The target is a DUF4160 domain-containing protein from Flavobacteriia, possibly just one domain of it: MPKIAIYKFLTFFIFAYDALNEPPHLHIVKEKGNRQRSAKIWLETFKVAEKGTLNEKELNQAISLIKKNQIILIDSFNKVKNGQKITTIKLK

The starting binder is a nanobody: DVQLQESGGGLVQAGGSLRLSCAASGSSLTDYLVGWWRQAPGKEREFVARIDRDGSIDLADSVKGRFTISIDSAENTLALQMNRLKPEDTAVYYCFAYNGVLYWGQGTQVTVSS

Predicted complex (target, then binder):
């Protein structure tokens, strides 16, 4: 499960096999959280597909980070979709 | 496919204004998510502003109230009006267009002197 980005206690990742036929998106967990219970947010629309284990404050923070970094996150998603190597992004 | 060409960069004193333009050819910009990113020397790229196909606009907090983004669909150009410029706005500014594929311009230098 490629790790796309990190911010403090949040890890942003994708399930590589899901990337083949879905629009750009990220899964988000808290540090040491269960990746199978992740939040899911669409990168093109910022809509929350699944809340996972994130509370409202954490979801809003994730959305804000995604909005600030949208294009580079989409770029990384597409690289993983195309089988390319990526470097995990430290978001600010 | 779309080709993007920025213009309007230059040297300006702090407090001044500058208008960047991004001319597009090959496709209409109204079919794309479009916007601007910038990169200062020795720093990572950062988001500046974008317009989506539904007309919604987002700006970075650091430029809200000072920068305005717009599309002239008749001329097929994306503009960034930059007012009350600060030395911290010094960077290479890149326009982008996205429709599932990401296109970048070559960049234009903006230098704000104190």
């Amino acid at each position: 499960m490629p790790k796309i980005a990190i911010y403090k206690f949040l890890t942003f990742f994708i399930f590589a096999y899901d990337a083949l036929n879905e629009p750009p998106h990220l899964h988000i967990v808290k540090e040491k959280g269960n990746r199978q219970r992740s939040a899911k947010i669409w990168l093109e629309t910022f809509k929350v597909a699944e809340k996972g284990t994130l509370n409202e404050k954490e979801l809003n923070q994730a959305i804000s980070l995604i909005k600030k970094n949208q294009i580079i996150l989409i770029d990384s998603f597409n690289k993983v979709k195309n089988g390319q190597k990526i470097t995990t992004i430290k978001l600010k | 496919d779309v080709q993007l060409q920025e213009s309007g960069g230059g040297l300006v004193q702090a407090g001044g204004s500058l208008r960047l333009s991004c001319a597009a050819s090959g496709s209409s910009l109204t079919d794309y998510l479009v916007g601007w990113w910038r990169q200062a020397p020795g720093k990572e790229r950062e988001f500046v502003a974008r317009i989506d196909r539904d007309g919604s606009i987002d700006l970075a907090d650091s430029v809200k109230g000072r920068f305005t983004i717009s599309i002239d669909s008749a001329e097929n150009t994306l503009a960034l009006q930059m007012n009350r410029l600060k030395p911290e706005d010094t960077a290479v500014y890149y326009c982008f267009a996205y429709n599932g594929v990401l296109y970048w311009g070559q960049g234009t230098q903006v230098t704000v002197s104190s």

Residues are numbered sequentially along each chain, not by an antibody scheme. All structures and effects on binding are computed estimates, and none has been tested experimentally.

The site is a helical stretch of the target, Lys67 to Asn78, with Glu44 and Phe46 in a nearby loop. At the start, the binder's CDR3 gathers around target Ile71, while Arg50 in CDR2 and aromatic framework residues meet the same stretch. Each trial modifies the template, meaning the best design so far.

## Trial 1: Tyr98Ile

Tyr98, in CDR3, hydrogen-bonds to target Glu44 and lies against Glu44, Ile71 and Ile74. The prediction for Tyr98Ile is an improvement, and the variant becomes the template.

Ile98 keeps the packing with Glu44 and Ile74, and the binder shifts. Target Glu44 gains a salt bridge from Arg53 and a hydrogen bond from the Gly100 backbone, while framework Trp37 and Trp104 lose contacts. The smaller side chain may let the binder settle into a better position.

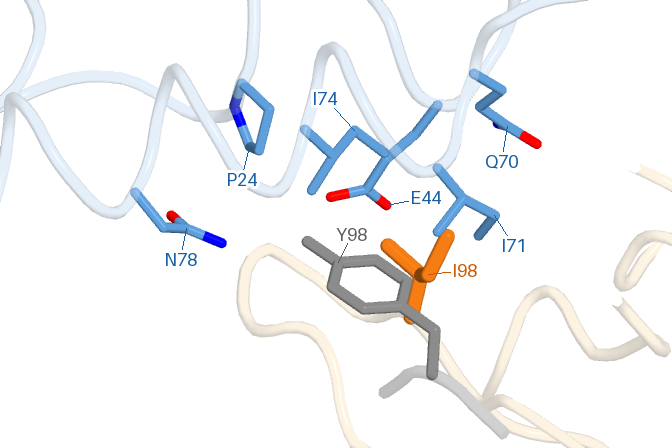
Tyr98Ile near target Glu44, Ile71 and Ile74, with the old side chain gray, the new one orange and target residues blue. These views use one predicted model apiece and draw its polar contacts as dashes; some don't hold up in repeat predictions, and the text doesn't count them.

## Trial 2: Gly100Ser

Gly100, in CDR3, bonds to target Glu44 through its backbone. With serine here, predicted affinity falls sharply, and the template stays.

No reliable pose emerges, so there are no new contacts to read. Glycine allows backbone angles that other residues resist, which this loop may need in its present form.

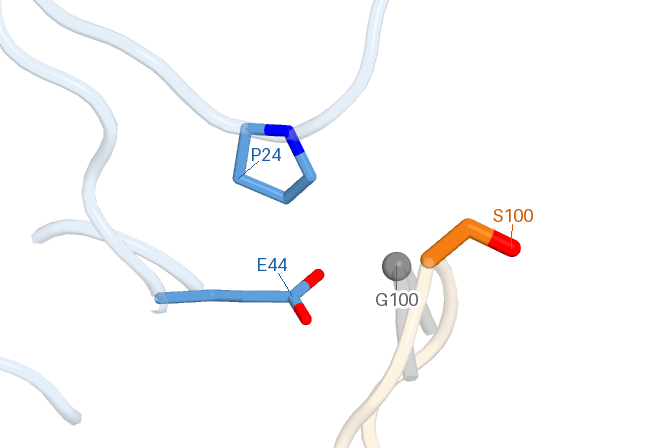
Gly100Ser overlaid on the template's pose, near target Pro24 and Glu44.

## Trial 3: Phe96Ile

Phe96, in CDR3, rests against target Ile71. Phe96Ile is predicted to stabilize the complex and is carried forward.

Ile96 still meets Ile71, binder Trp104 regains its contact there, and Leu102 reaches target Ile74. Removing the bulky ring probably lets neighboring side chains close around the helix.

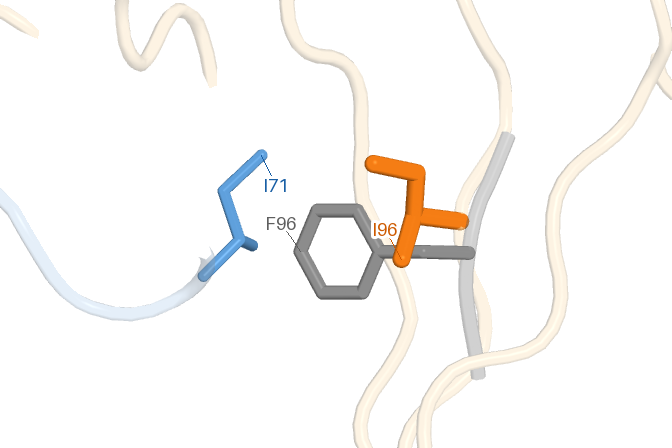
Phe96Ile beside target Ile71.

## Trial 4: Gly100Asn

The Gly100 backbone now hydrogen-bonds to both Glu44 and Asn78 of the target. With Gly100Asn in place, modeled binding is far weaker than for the template, and the substitution is dropped.

The binder's placement becomes uncertain. As with serine, the surrounding loop, as it stands, may not accommodate a side chain here.

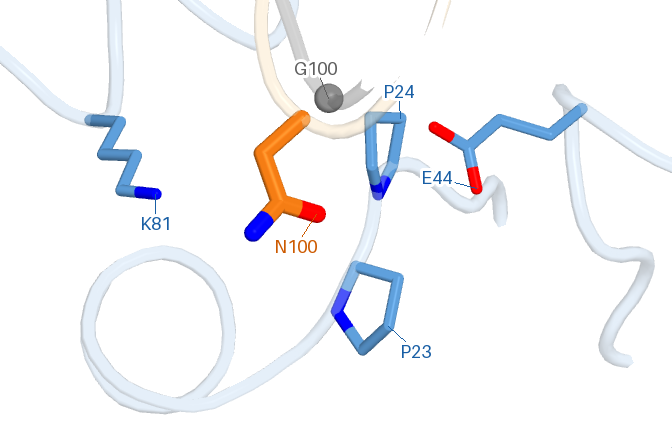
Gly100Asn near target Pro24, Glu44 and Lys81.

## Trial 5: Ile98Thr

Binder Ile98 contacts target Glu44 and Ile74. Ile98Thr is predicted to bind much more loosely, so isoleucine stays.

There is no dependable pose. Threonine is branched like isoleucine but shorter and polar, so it probably covers the hydrophobic Ile74 less well.

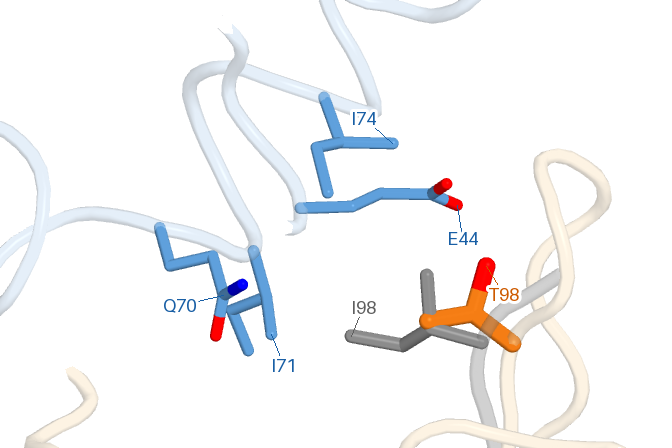
Ile98Thr overlaid on the template's pose, near target Glu44, Ile71 and Ile74.

## Trial 6: Arg53Lys/Leu102Tyr

Arg53, in CDR2, forms a salt bridge with target Glu44, and Leu102, in CDR3, lies across Ile71, Ile74 and Asp75. The pair is a major predicted setback, and neither is kept.

The model cannot place this variant with confidence. Lysine keeps the charge but changes the hydrogen-bonding geometry, and tyrosine may crowd the helix. Either or both could be responsible.

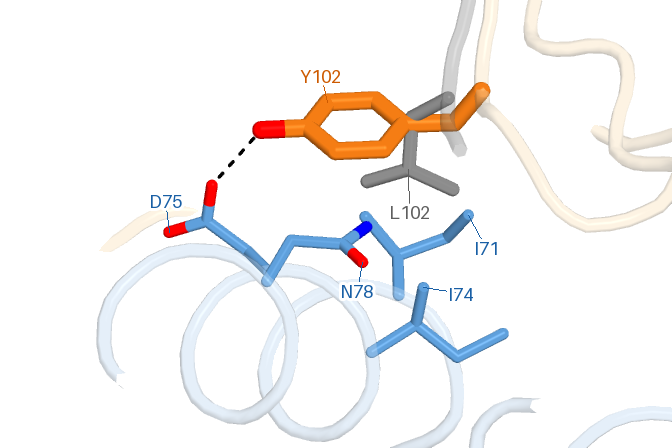
Leu102Tyr near target Ile71, Ile74, Asp75 and Asn78.

## Trial 7: Arg50Ser

Binder Arg50 leans on target Phe46 and hydrogen-bonds to Gln70 and the Lys67 backbone. When it becomes serine, computed affinity drops steeply, and the template is retained.

No trustworthy pose remains. Serine is presumably too short to bridge the target's loop and helix as arginine does.

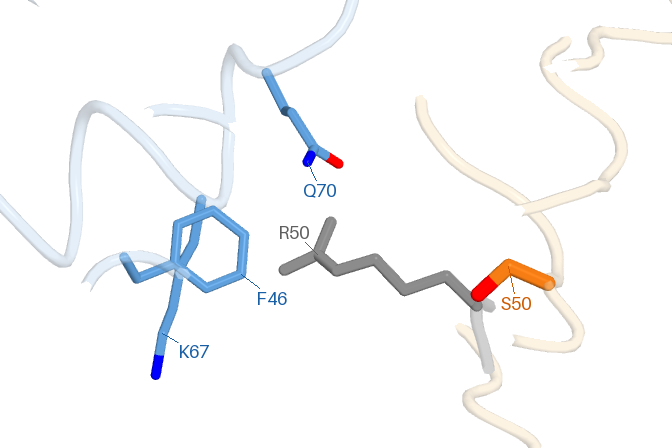
Arg50Ser with target Phe46, Lys67 and Gln70.

## Trial 8: Gly100Lys

Gly100 still offers backbone hydrogen bonds to target Glu44 and Asn78. Gly100Lys is predicted to destabilize the complex severely and is set aside.

The pose is unresolved. A positive charge near Glu44 looks attractive, but any benefit seems outweighed by the cost of replacing glycine in this version of the loop.

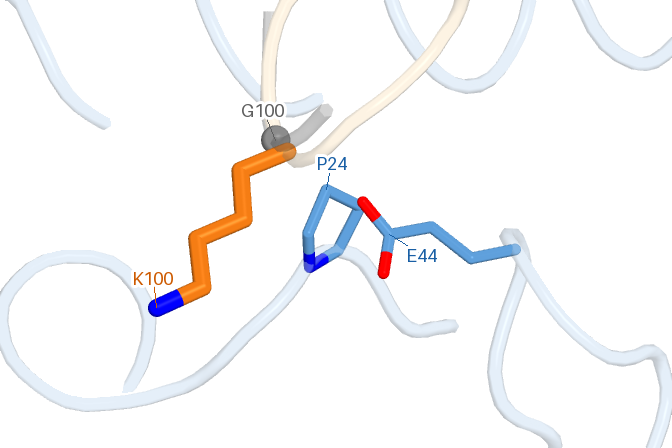
Gly100Lys near target Pro24 and Glu44.

## Trial 9: Val101Asn

Val101, in CDR3, only grazes target Asn78. With Val101Asn, predicted binding is about the same, and the template keeps valine.

Asn101 makes equally marginal contact. A residue at the rim can probably change polarity cheaply because little of it meets the target.

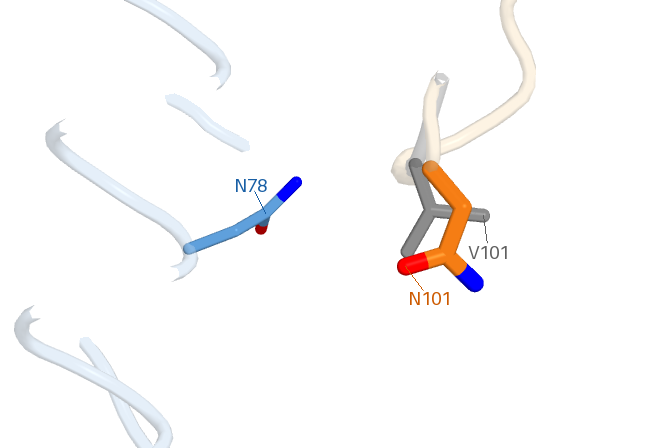
Val101Asn beside target Asn78.

## Trial 10: Leu33Phe

Leu33, in CDR1, just brushes target Glu44 and Gln70. Leu33Phe is predicted to bind more tightly and becomes the template.

Phe33 packs against target Glu44 and Thr45, although binder Ile96 loosens its contact with Ile71. The larger ring likely fills space that leucine leaves open beside the target loop.

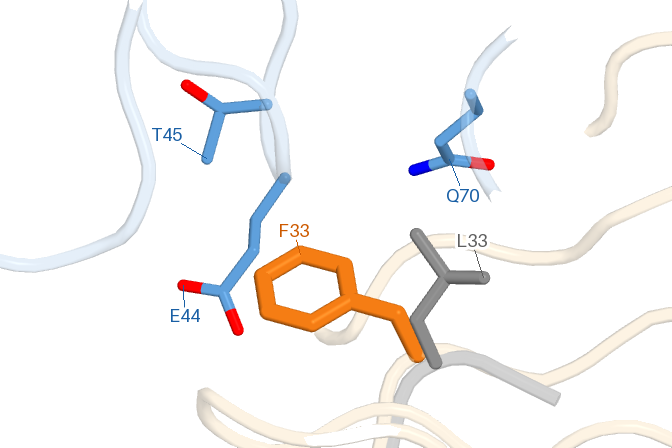
Leu33Phe near target Glu44, Thr45 and Gln70.

## Trial 11: Arg50Tyr

Binder Arg50 lies against target Phe46 and Lys67, with hydrogen bonds to Gln70 and the Lys67 backbone. The prediction for Arg50Tyr is a large setback, so arginine stays.

No convincing pose is found. Since both small serine and large tyrosine fare badly, size alone seems insufficient. Arginine's flexible reach and multiple hydrogen-bond donors probably matter.

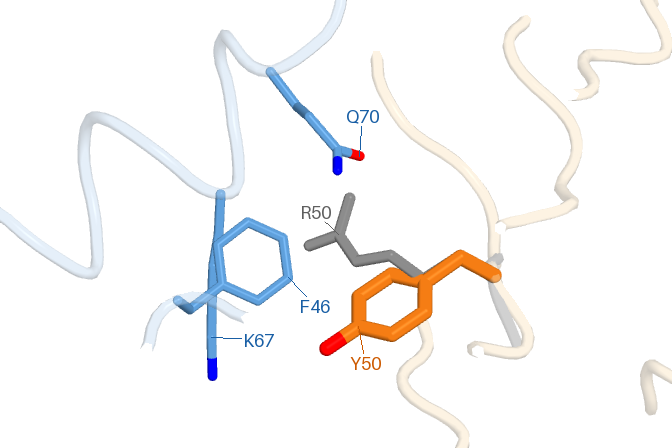
Arg50Tyr overlaid on the template's pose, with target Phe46, Lys67 and Gln70.

## Trial 12: Asp58Trp/Val101His

Asp58, in CDR2, lightly touches target Lys67, as Val101 does Asn78. With both replaced, predicted affinity plunges, and the pair is discarded.

The variant has no reliable placement. Tryptophan adds bulk and removes a negative charge near a lysine, making it a plausible culprit. However, position 101's tolerance of asparagine does not clear histidine.

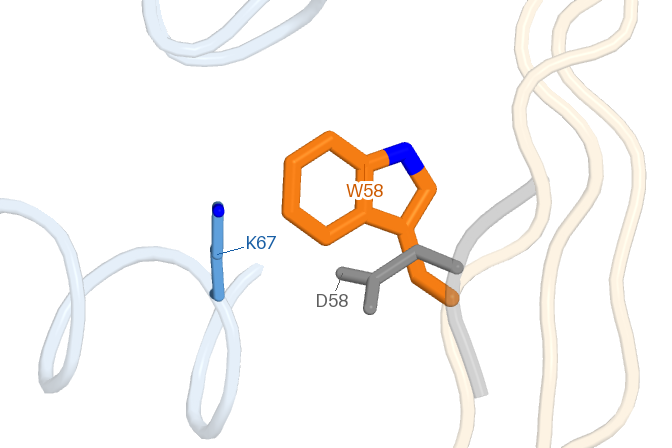
Asp58Trp beside target Lys67.

## Trial 13: Ile96Pro/Gly100Asn

Binder Ile96 now makes only slight contact with target Ile71, and the Gly100 backbone bonds to Glu44 and Asn78. Together, the substitutions are predicted to stabilize the complex, and both enter the template.

The pose shifts. Pro96 packs against Ile71, and the Asn100 backbone keeps the bond to Asn78 but not Glu44. Binder Phe33 trades target Thr45 for Gln70 and Ile74, while Trp37 moves from Gln70 and Ile71 to Ile72.

Gly100Asn fared badly alone in trial 4, so context matters. Proline restricts the backbone and may reshape CDR3 to suit asparagine, but Phe33 has also arrived since then. Neither substitution can be given sole credit.

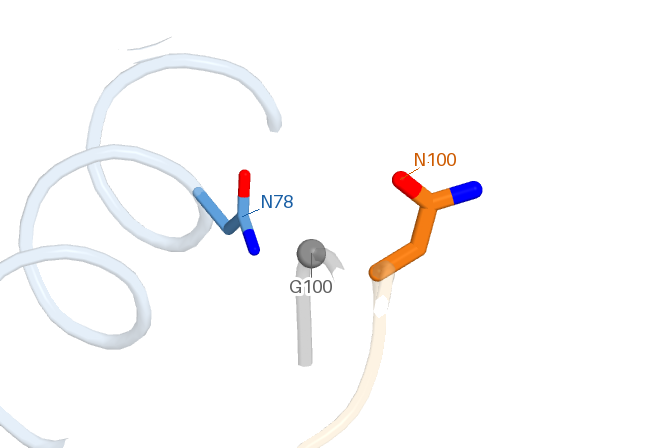
Gly100Asn beside target Asn78, with the previous binder overlaid on the new pose.

## Trial 14: Ile98Asp

Binder Ile98 now covers target Ile71, Ile74 and Asp75. With Ile98Asp in place, modeled binding is far weaker, and the template stands.

No credible pose results. Aspartate would put a charge against two isoleucines and near another aspartate. Together with the threonine result, this suggests that position 98 needs a substantial nonpolar surface.

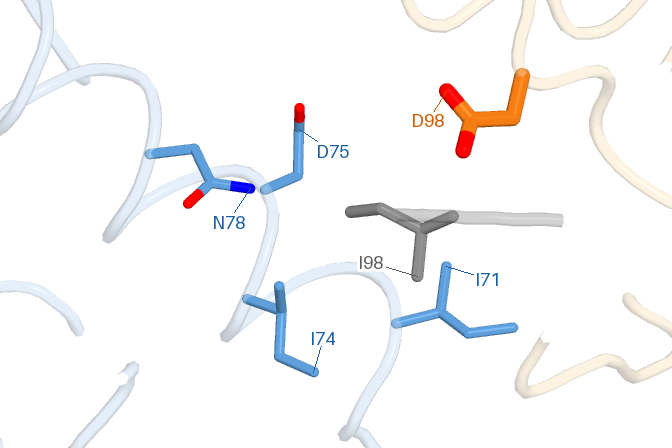
Ile98Asp overlaid on the template's pose, near target Ile71, Ile74 and Asp75.

## Trial 15: Phe33Trp/Gly35Lys

In CDR1, Phe33 sits against target Glu44, Gln70 and Ile74, and Gly35 scarcely reaches Ile71. The pair is predicted to bind much more loosely and is not adopted.

The model settles on no clear pose. Tryptophan may overfill the space, or lysine may force a long, charged side chain toward Ile71. Their effects cannot be separated.

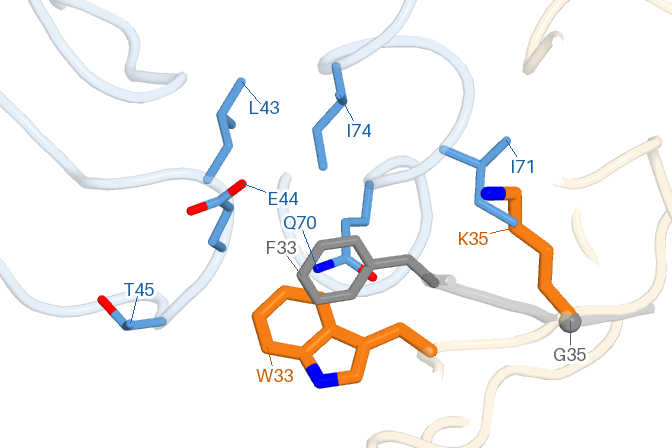
Phe33Trp/Gly35Lys overlaid on the template's pose, near target Glu44, Gln70, Ile71 and Ile74.

## Trial 16: Pro96Phe

Binder Pro96 rests on target Ile71. Restoring the original phenylalanine is a severe predicted setback, so proline stays.

The pose is no longer well defined. As trial 3 also suggests, a compact residue seems to fit better here, and the loop carrying Asn100 may additionally depend on proline's constraint.

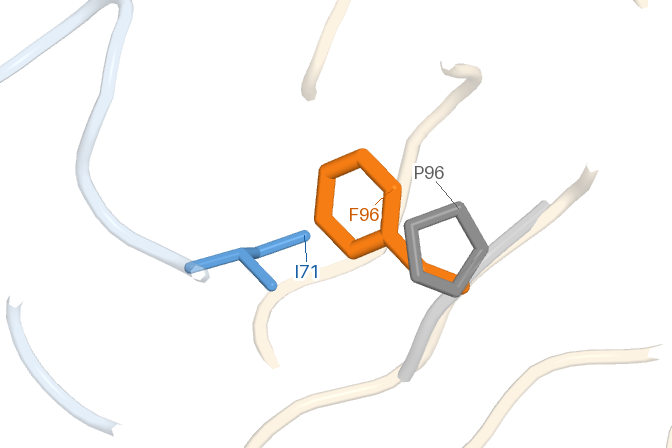
Pro96Phe overlaid on the template's pose, beside target Ile71.

## Trial 17: Phe33Asn/Ile98Tyr

Phe33 contacts target Glu44, Gln70 and Ile74, while Ile98 contacts Ile71, Ile74 and Asp75. With both changed, computed affinity falls a long way, and the template is unchanged.

No secure pose is obtained. Asparagine gives up the ring's packing surface, and tyrosine, though accommodated in the starting design, may be too large for the shifted interface. Either could account for the result.

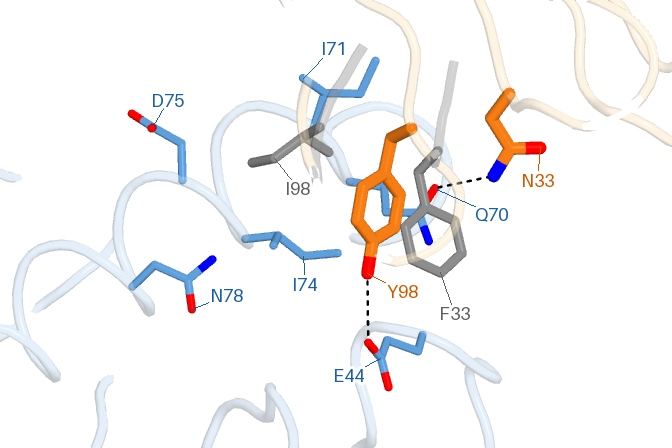
Phe33Asn/Ile98Tyr near target Glu44, Gln70, Ile71, Ile74 and Asp75.

## What the target wants

The best design comes from trial 13 and carries Leu33Phe/Phe96Pro/Tyr98Ile/Gly100Asn. It has a confidently modeled interface and is predicted to bind far better than the starting nanobody.

Its sequence is: DVQLQESGGGLVQAGGSLRLSCAASGSSLTDYFVGWWRQAPGKEREFVARIDRDGSIDLADSVKGRFTISIDSAENTLALQMNRLKPEDTAVYYCPAINNVLYWGQGTQVTVSS

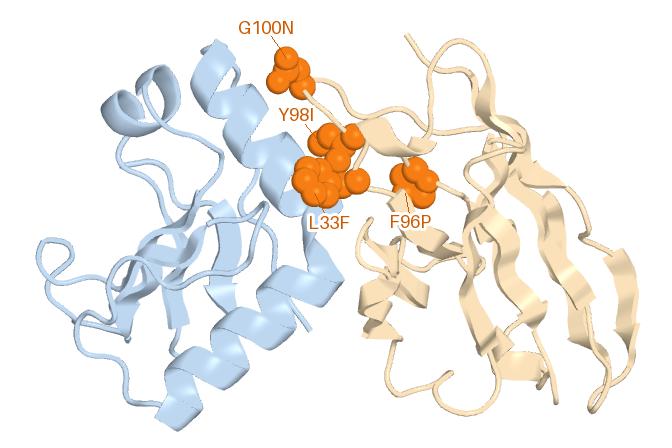
The final complex, with the target pale blue, the binder pale orange and side chains that differ from the start as orange spheres.

The predictions favor closely fitted nonpolar packing around target Ile71 and Ile74. The binder supplies this with a compact residue at 96, isoleucine at 98, leucine at 102 and phenylalanine at 33, which also reaches target Glu44 and Gln70. Framework Trp37 and Phe47 extend the contact over target Lys68, Asn69 and Ile72.

Polar contacts flank this patch. Binder Arg50 is favored for spanning target Phe46 and Lys67 while hydrogen-bonding to Gln70. Nearby, binder Asp58 meets Lys67, and Asp61 forms a salt bridge with Lys68. At the other end, the backbones of binder Asn99 and Asn100 bond to target Asn78, while position 101 accepts valine or asparagine.

The predictions argue against small polar or acidic residues at 98, phenylalanine at 96, and serine or tyrosine at 50. They also disfavor replacing Gly100 on its own: asparagine is favored there only in the design that also carries Pro96 and Phe33.